Engineer: A cysteine sits amid the largely nonpolar helical surface that forms the site on our target, a DUF7758 domain-containing protein from Strongyloidea.

The target sequence is: MVYSDVPKEELAIYADALLHCFHQANSLTRNAAPVLKPNSRRTVWKGVQMAYTELLRVGAKNYPSYHPERIALLDDLAYLCHLYADICDQATVTICMIEAARARASDEKLDEMDRIKTAQRLKEIDHHLLECRRLQRLQELRTTKTKKPCKLKRLWKLIFRRSKPCK

The starting minibinder, with 71 residues and three helices, is: MTRIERFEELLRKFLSARQDDPDELREAWDKAKDEFDDALFEIADSSGDPEELGQVFTVFGEIFQEFLKRY

Predicted structure:
């Protein structure tokens, strides 16, 4: 039986229920981003990564890359990447960029109205992913600059033989 | 029972209920939908615990993965 033999109609109802709960949780997660502490943001992101990885995999099995539902999921994930840029993993950002590129390469298969909507959504996805990368790049530069002054400060103390130990 | 445990219980209960008739399954979802929304709003209204909100997505991801392994 049971799950492997589930009729298509039942499977669709389960999928709709899971997507509904996911969209509600996604909305709450977006609203929470500015107030979460770093450890909470990491916990949230781990759940996001797990859920979206499976949704993207299922979408790739059932729909072409330009399908509106796949693009909608991609937009949701890209937005979360932007809001959680401080802890978002590079692999997830890269996957989003690849999927967006695949959708863009195949968009001529849509009618004109759907193509316009898809192009607009893909612009939003690009915006979020570029902002995520920009924020991550700035974070890396700030971390590097902070560490470099610390090392130079330690070397400076050594050269001038300060009376107080660094330890 | 915590709010996260209630959310998890509601979701697992629906997914395990196993209605063989699609019309009965849709009716069961229509009844359960408001309970899911209420559970999520209770977590959002408690807003004083960001870790609880962060756990919603972790619980959902775990259940979703378990569900998809069966298909």

Analyst: That cysteine is target C21, and binder W29, F36 and F60 gather around it. All structures and binding effects here come from computation, not measurement.

Engineer: The first trial is Q19->N/P22->R/F57->V. Binder Q19 grazes target E10 and Y14, binder P22 meets target E9, and binder F57 lies among target F22, A25, T29, G47, V48 and A51. How does predicted affinity change?

Analyst: It falls sharply, and the binder has no reliable placement. Valine may be too short at 57, but the other mutations could be responsible.

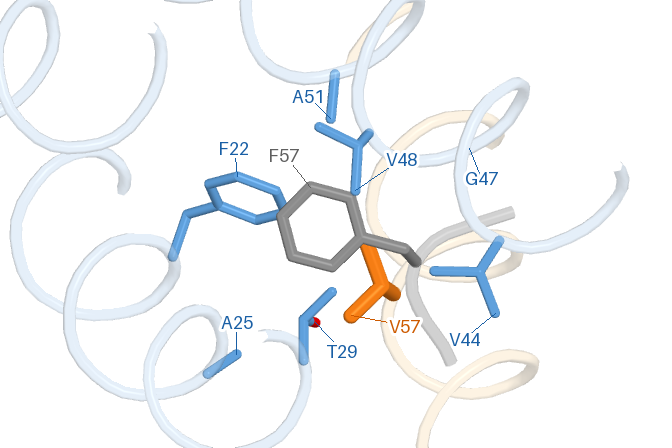
Binder F57->V near target F22, A25, T29 and V48, with the old side chain gray, the new one orange and target residues blue. Only one of the repeated predictions is pictured each time, with dashes for its possible hydrogen bonds; some don't hold up in repeat predictions, and the text doesn't count them.

Engineer: Binder F14 rests against target Y14 and A17. True or false: F14->W is predicted to bind less tightly than the running best, still the starting design.

Analyst: False; predicted binding is roughly equal, so phenylalanine stays. Tryptophan touches the same residues, suggesting that its larger ring adds little.

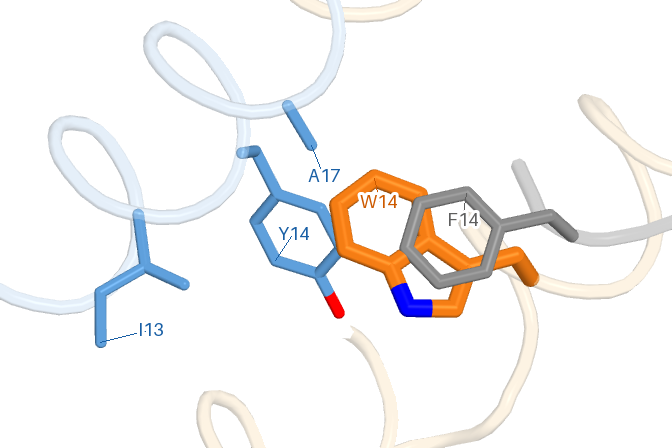
Binder F14->W beside target I13, Y14 and A17.

Engineer: Binder L15 contacts target Y14 and L18. Does L15->E strengthen the binder's hold?

Analyst: No, modelled binding gets much weaker, with no dependable bound structure. Burying a carboxylate against those side chains probably strips away its water without compensation.

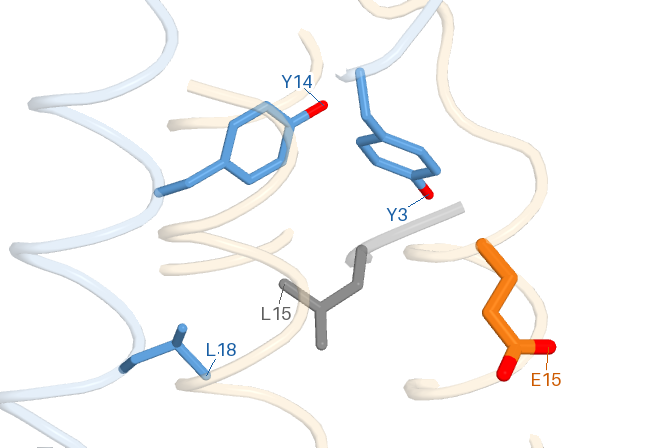
Binder L15->E, overlaid on the earlier pose, near target Y3, Y14 and L18.

Engineer: Binder L25 sits against target E10, I13 and Y14. Describe the effect of L25->K.

Analyst: Predicted affinity falls, and the binder's position becomes uncertain. Lysine could in principle pair with target E10, but the neighboring isoleucine and tyrosine seem to prefer a nonpolar partner.

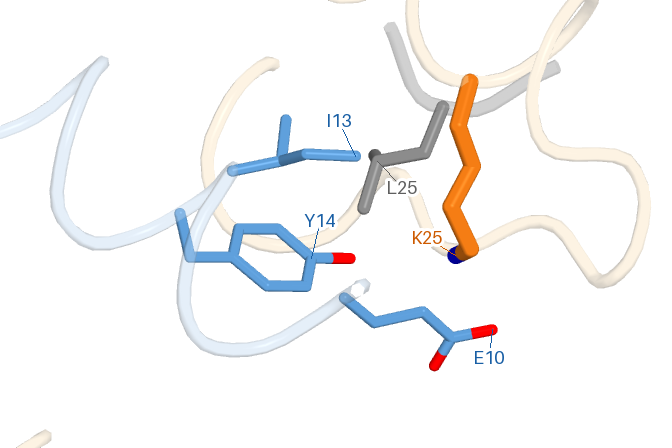
Binder L25->K, overlaid on the earlier pose, near target E10, I13 and Y14.

Engineer: Next is G61->Y/F64->M/Y71->V. Binder G61 skims target M50 and A51, binder F64 contacts target L18, E54 and L55, and binder Y71 meets target V6 and L11. True or false: predicted binding loosens.

Analyst: False; it is predicted to bind far more tightly and becomes the running best. Binder Y61 leans on target A51, binder M64 brushes target L18 and F22, and binder V71 has a backbone hydrogen bond with target K61. Tyrosine may fill space that glycine leaves empty, though this trial isolates no single mutation.

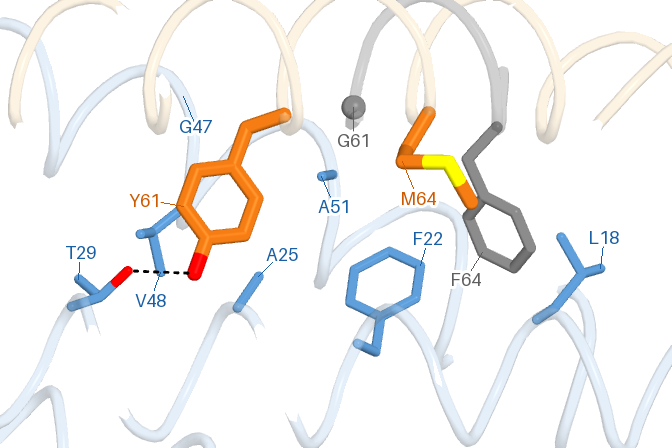
Binder G61->Y/F64->M near target L18, F22, T29 and A51.

Engineer: Binder D37 hydrogen-bonds to target H20 and Q24, binder L40 grazes target Q24, A25 and L28, and binder L68 contacts target E54 and V58. Does D37->R/L40->I/L68->V strengthen the hold?

Analyst: No, computed binding gets much weaker, and no clear arrangement emerges. Arginine may disrupt the aspartate's hydrogen bonds, while beta-branched isoleucine and valine suit helices less well than leucine. These effects cannot be separated.

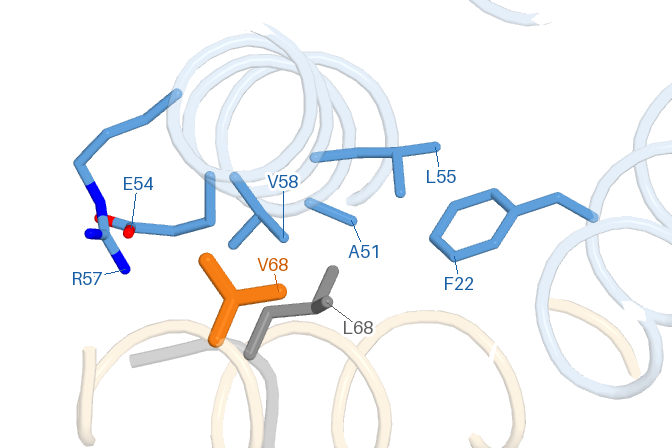
Binder L68->V, overlaid on the earlier pose, near target F22, E54, L55 and V58.

Engineer: Binder L15 now touches target L18, binder Q19 skims target E10, and binder Y61 meets target A51. What does L15->F/Q19->N/Y61->M do?

Analyst: Predicted affinity falls. Binder F15 reaches target Y14, A17 and L18, binder M61 reaches target A51, E54 and L55, and binder N19 remains peripheral. The wider contacts do not explain the decline.

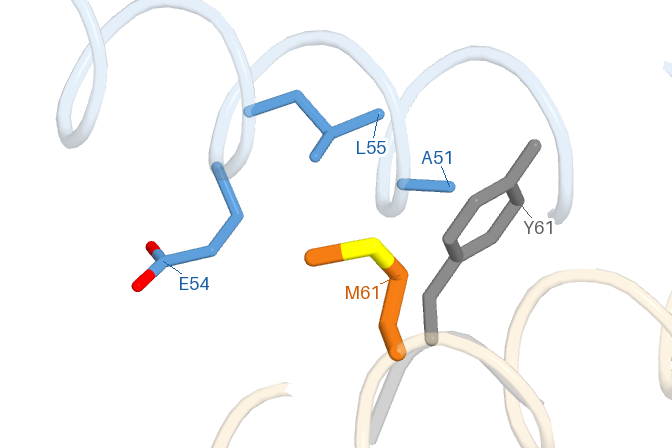
Binder Y61->M near target A51, E54 and L55, with the old binder superposed on the new pose.

Engineer: Binder F36, on helix 2, covers target C21. True or false: F36->M binds less tightly.

Analyst: True, it is predicted to bind less tightly. Methionine still reaches the cysteine, but binder D37 loses its packing against target H20 and Q24. The rigid ring may help seat this stretch of helix.

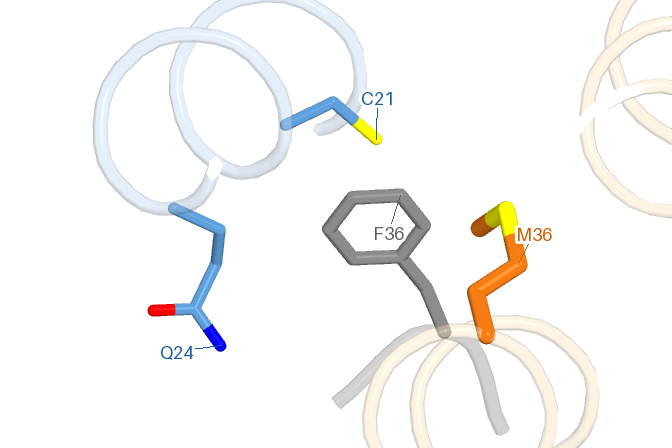
Binder F36->M beside target C21 and Q24.

Engineer: Binder F67, on helix 3, lies against target Y14 and L18. Does F67->L strengthen binding?

Analyst: No, predicted binding gets much weaker. Leucine contacts target A17 and L18 but leaves target Y14, and packing shifts elsewhere, with binder F60 losing target F22. The contact between aromatic rings may help orient the binder.

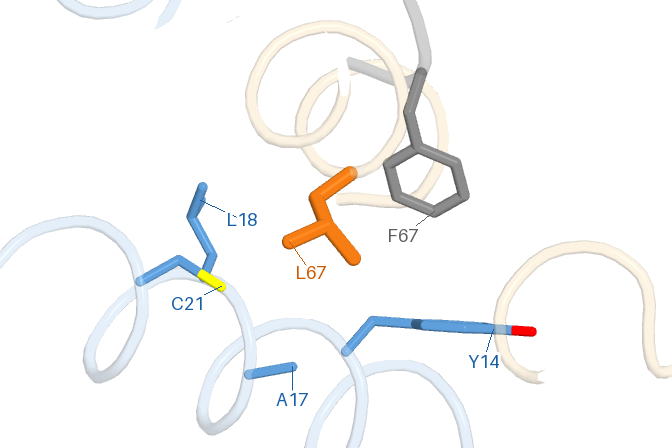
Binder F67->L near target Y14, A17, L18 and C21, with the old binder superposed on the new pose.

Engineer: Y61->F removes the hydroxyl from the binder ring resting on target A51. Describe the change in affinity.

Analyst: Predicted affinity falls steeply. Phenylalanine contacts target M50, A51 and E54, so lost packing is no obvious explanation. The hydroxyl appears to matter, perhaps by positioning the ring through a polar interaction.

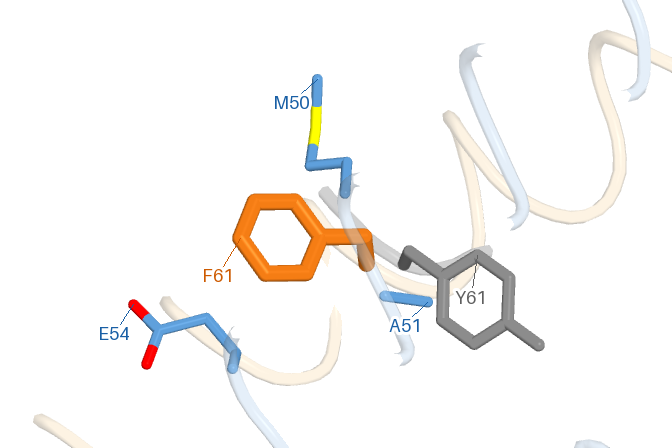
Binder Y61->F near target M50, A51 and E54, with the old binder superposed on the new pose.

Engineer: Binder D37 bonds to target H20 and Q24, binder Q65 brushes target E54, and binder R70 grazes target M1, V2 and Y3. True or false: D37->T/Q65->L/R70->W loosens binding.

Analyst: True, modelled binding is far looser, without a trustworthy placement. Losing the aspartate's hydrogen bonds is again a plausible cause, though again other mutations accompany it.

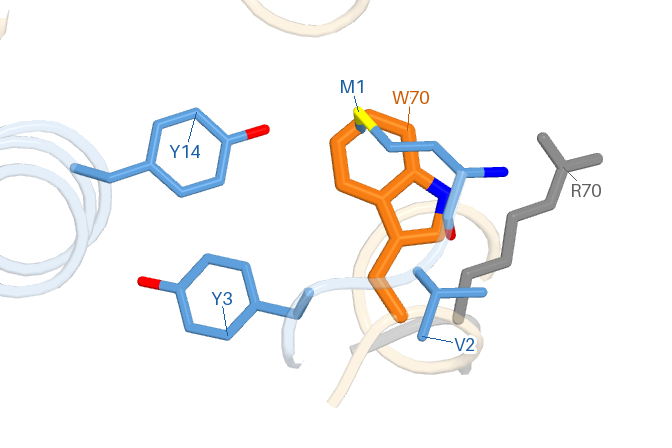
Binder R70->W, overlaid on the earlier pose, near target M1, V2, Y3 and Y14.

Engineer: Binder R26 lies along target I13. Does R26->Y improve the grip?

Analyst: No, the predicted grip weakens. Tyrosine hardly reaches that isoleucine. Arginine's flexible hydrocarbon stem probably settles against it more easily than a stiff ring can.

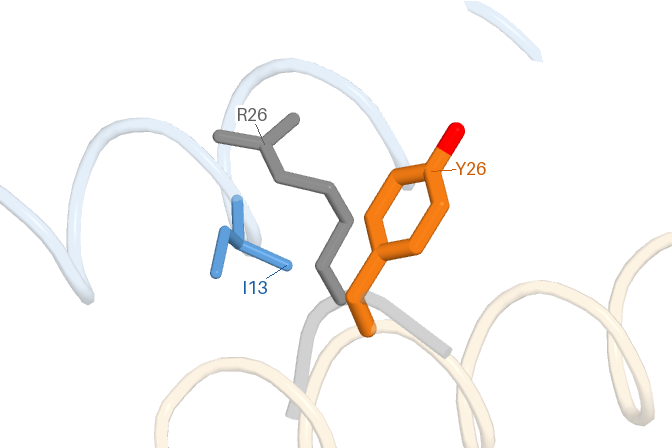
Binder R26->Y beside target I13.

Engineer: F36->Y adds a hydroxyl to the binder ring over target C21. What happens to affinity?

Analyst: Predicted affinity falls a long way. The cysteine contact survives, but binder D37 loses its hydrogen bond to target H20, and binder L25 and R26 release target E10 and I13, respectively. Accommodating the hydroxyl may displace helix 2.

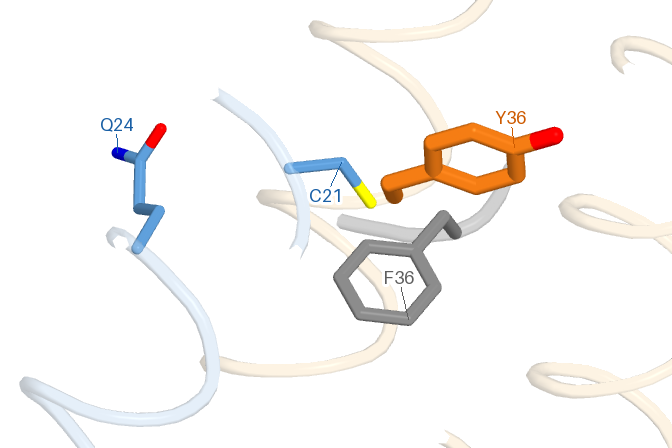
Binder F36->Y beside target C21 and Q24.

Engineer: Binder F57 now contacts target T29, binder F60 covers target C21 and F22, and binder F67 meets target Y14 and L18. True or false: F57->L/F60->E/F67->R binds less tightly.

Analyst: True, it is expected to bind far less tightly, and its position is unresolved. Charges facing nonpolar surface are the likeliest cause, although the mutations come as a group.

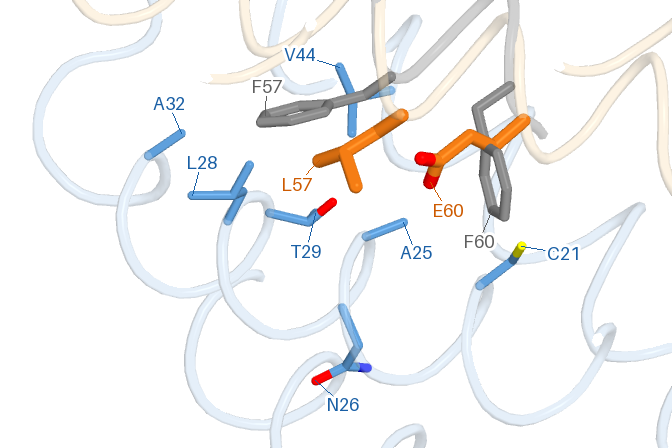
Binder F57->L/F60->E, overlaid on the earlier pose, near target C21, A25, L28, T29 and V44.

Engineer: Does F57->L alone, replacing the binder ring against target T29, strengthen the hold?

Analyst: Yes, it strengthens predicted binding, and this becomes the running best. Leucine contacts target L28, T29 and V44, while binder L53 gains target L28. Its shape seems to fit better between the target helices. This also points to the charged mutations as the trouble in the previous trial.

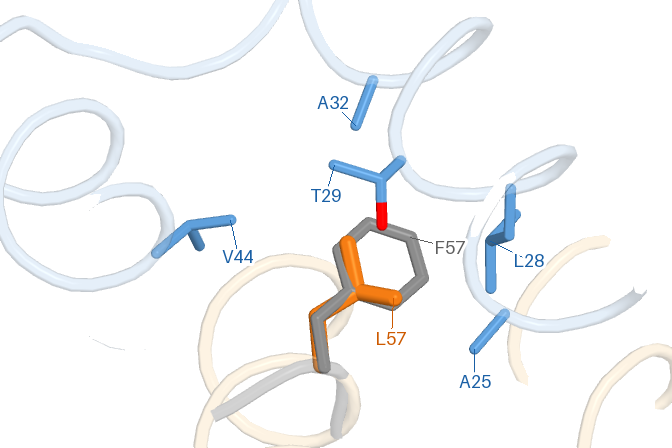
Binder F57->L among target A25, L28, T29, A32 and V44.

Engineer: Binder A44 touches target L28, binder L57 has those new contacts, and binder F60 covers target C21, F22 and A25. Describe the effect of A44->S/L57->V/F60->V.

Analyst: Predicted affinity falls. Binder S44 only grazes target L28, binder V57 trades target T29 for A25, and binder V60 loses target F22. Thinner nonpolar packing is a reasonable explanation, with each mutation's share unknown.

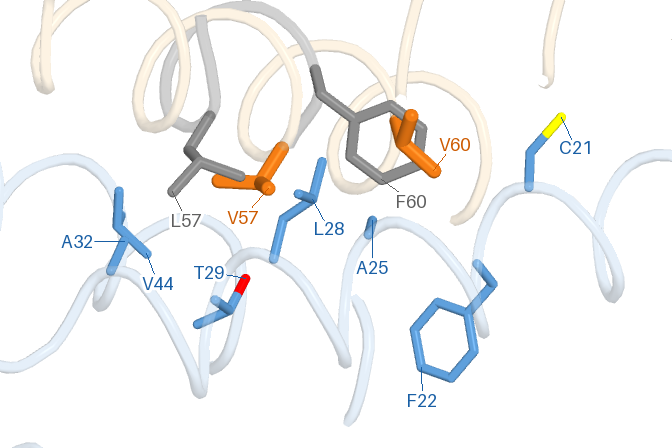
Binder L57->V/F60->V near target C21, F22, A25, L28, T29 and V44.

Engineer: Binder L15 now skims target L18, and binder M64 contacts target L18 and F22. Binder L68 meets target F22, E54 and L55, with a backbone hydrogen bond to target R57. True or false: L15->I/M64->I/L68->V loosens binding.

Analyst: True, computed binding is looser. Binder I15 brushes target Y14, binder I64 contacts target C21 and F22, and binder V68 meets target L18, F22 and E54 without that hydrogen bond. All remain nonpolar, so their beta-branched shapes may be the problem.

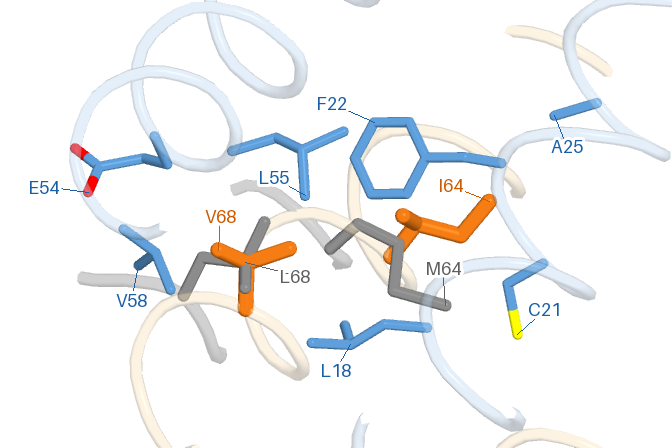
Binder M64->I/L68->V near target L18, C21, F22, E54 and L55.

Engineer: Binder F14 contacts target A17 and C21, binder L57 sits among target L28, T29 and V44, and binder R70 has no lasting target contact. Does F14->Y/L57->Y/R70->K strengthen binding?

Analyst: No, predicted binding gets weaker. Neither binder Y14 nor K70 engages the target consistently. Binder Y57 swaps target V44 for A32, and binder L53 loses target L28. Either tyrosine could be too bulky or polar for its spot.

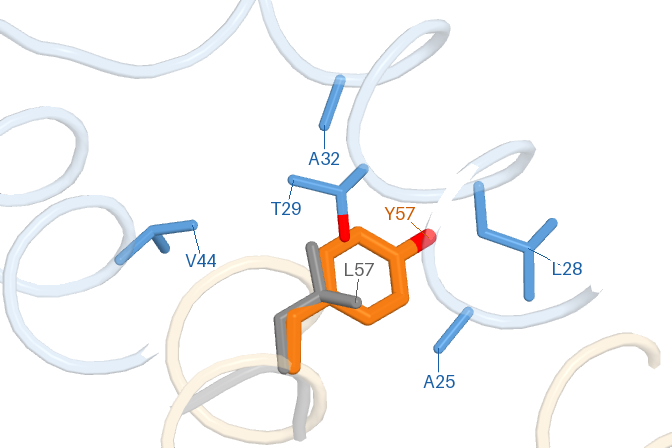
Binder L57->Y near target A25, L28, T29, A32 and V44.

Engineer: Binder W29 rests on target Y14 and A17. How does W29->F change affinity?

Analyst: Predicted affinity holds about steady, so tryptophan stays. Phenylalanine keeps those contacts and adds target I13, suggesting that a smaller aromatic ring suffices.

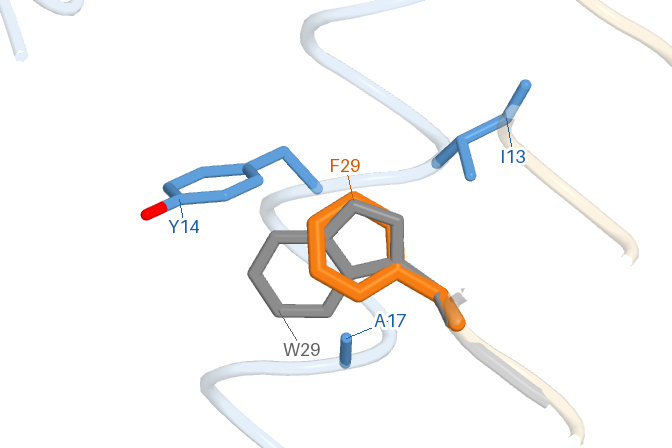
Binder W29->F beside target I13, Y14 and A17.

Engineer: Which design comes out best overall?

Analyst: The one carrying F57->L/G61->Y/F64->M/Y71->V. It is predicted to bind far better than the start, with a confidently modelled interface.

Its sequence is: MTRIERFEELLRKFLSARQDDPDELREAWDKAKDEFDDALFEIADSSGDPEELGQVLTVFYEIMQEFLKRV

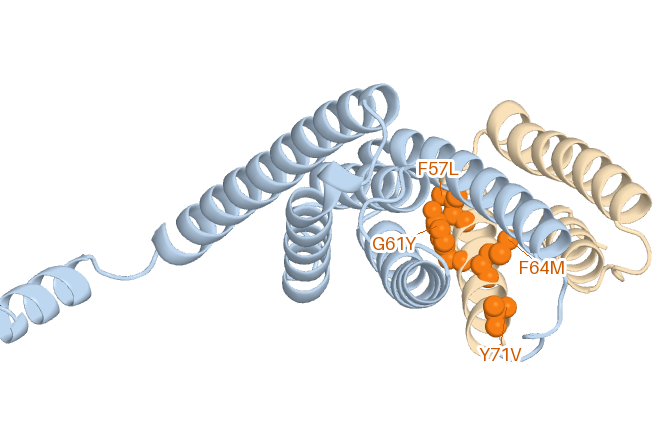
The final complex, with the target pale blue, the binder pale orange and side chains that differ from the start as orange spheres.

Engineer: What does this target want from a binder?

Analyst: The predictions favor a closely fitted nonpolar face, built mainly from binder helices 2 and 3. On helix 3, they favor leucine at 57 against target L28, T29 and V44, and phenylalanine at 67 against target Y14 and L18. At binder 61 they strongly prefer tyrosine to phenylalanine. In the final model that tyrosine lies among target F22, G47, V48 and A51 and hydrogen-bonds to target T29, which may explain the preference. Binder F60, M64 and L68 surround target F22, though their support comes only from combined mutations.

On helix 2, the predictions favor phenylalanine at 36 over target C21, leucine at 25 and arginine at 26 against target I13, and either tryptophan or phenylalanine at 29. Binder D37, hydrogen-bonded to target H20, looks worth keeping, although it never changes alone. On helix 1, position 14 also accepts phenylalanine or tryptophan.

They disfavor glutamate at binder 15, lysine at 25, and probably charges at 60 and 67 or beta-branched replacements along the contact face. Even a hydroxyl has to be judged by its surroundings: predicted binding suffers greatly when one is removed at binder 61, and also when one is added at binder 36.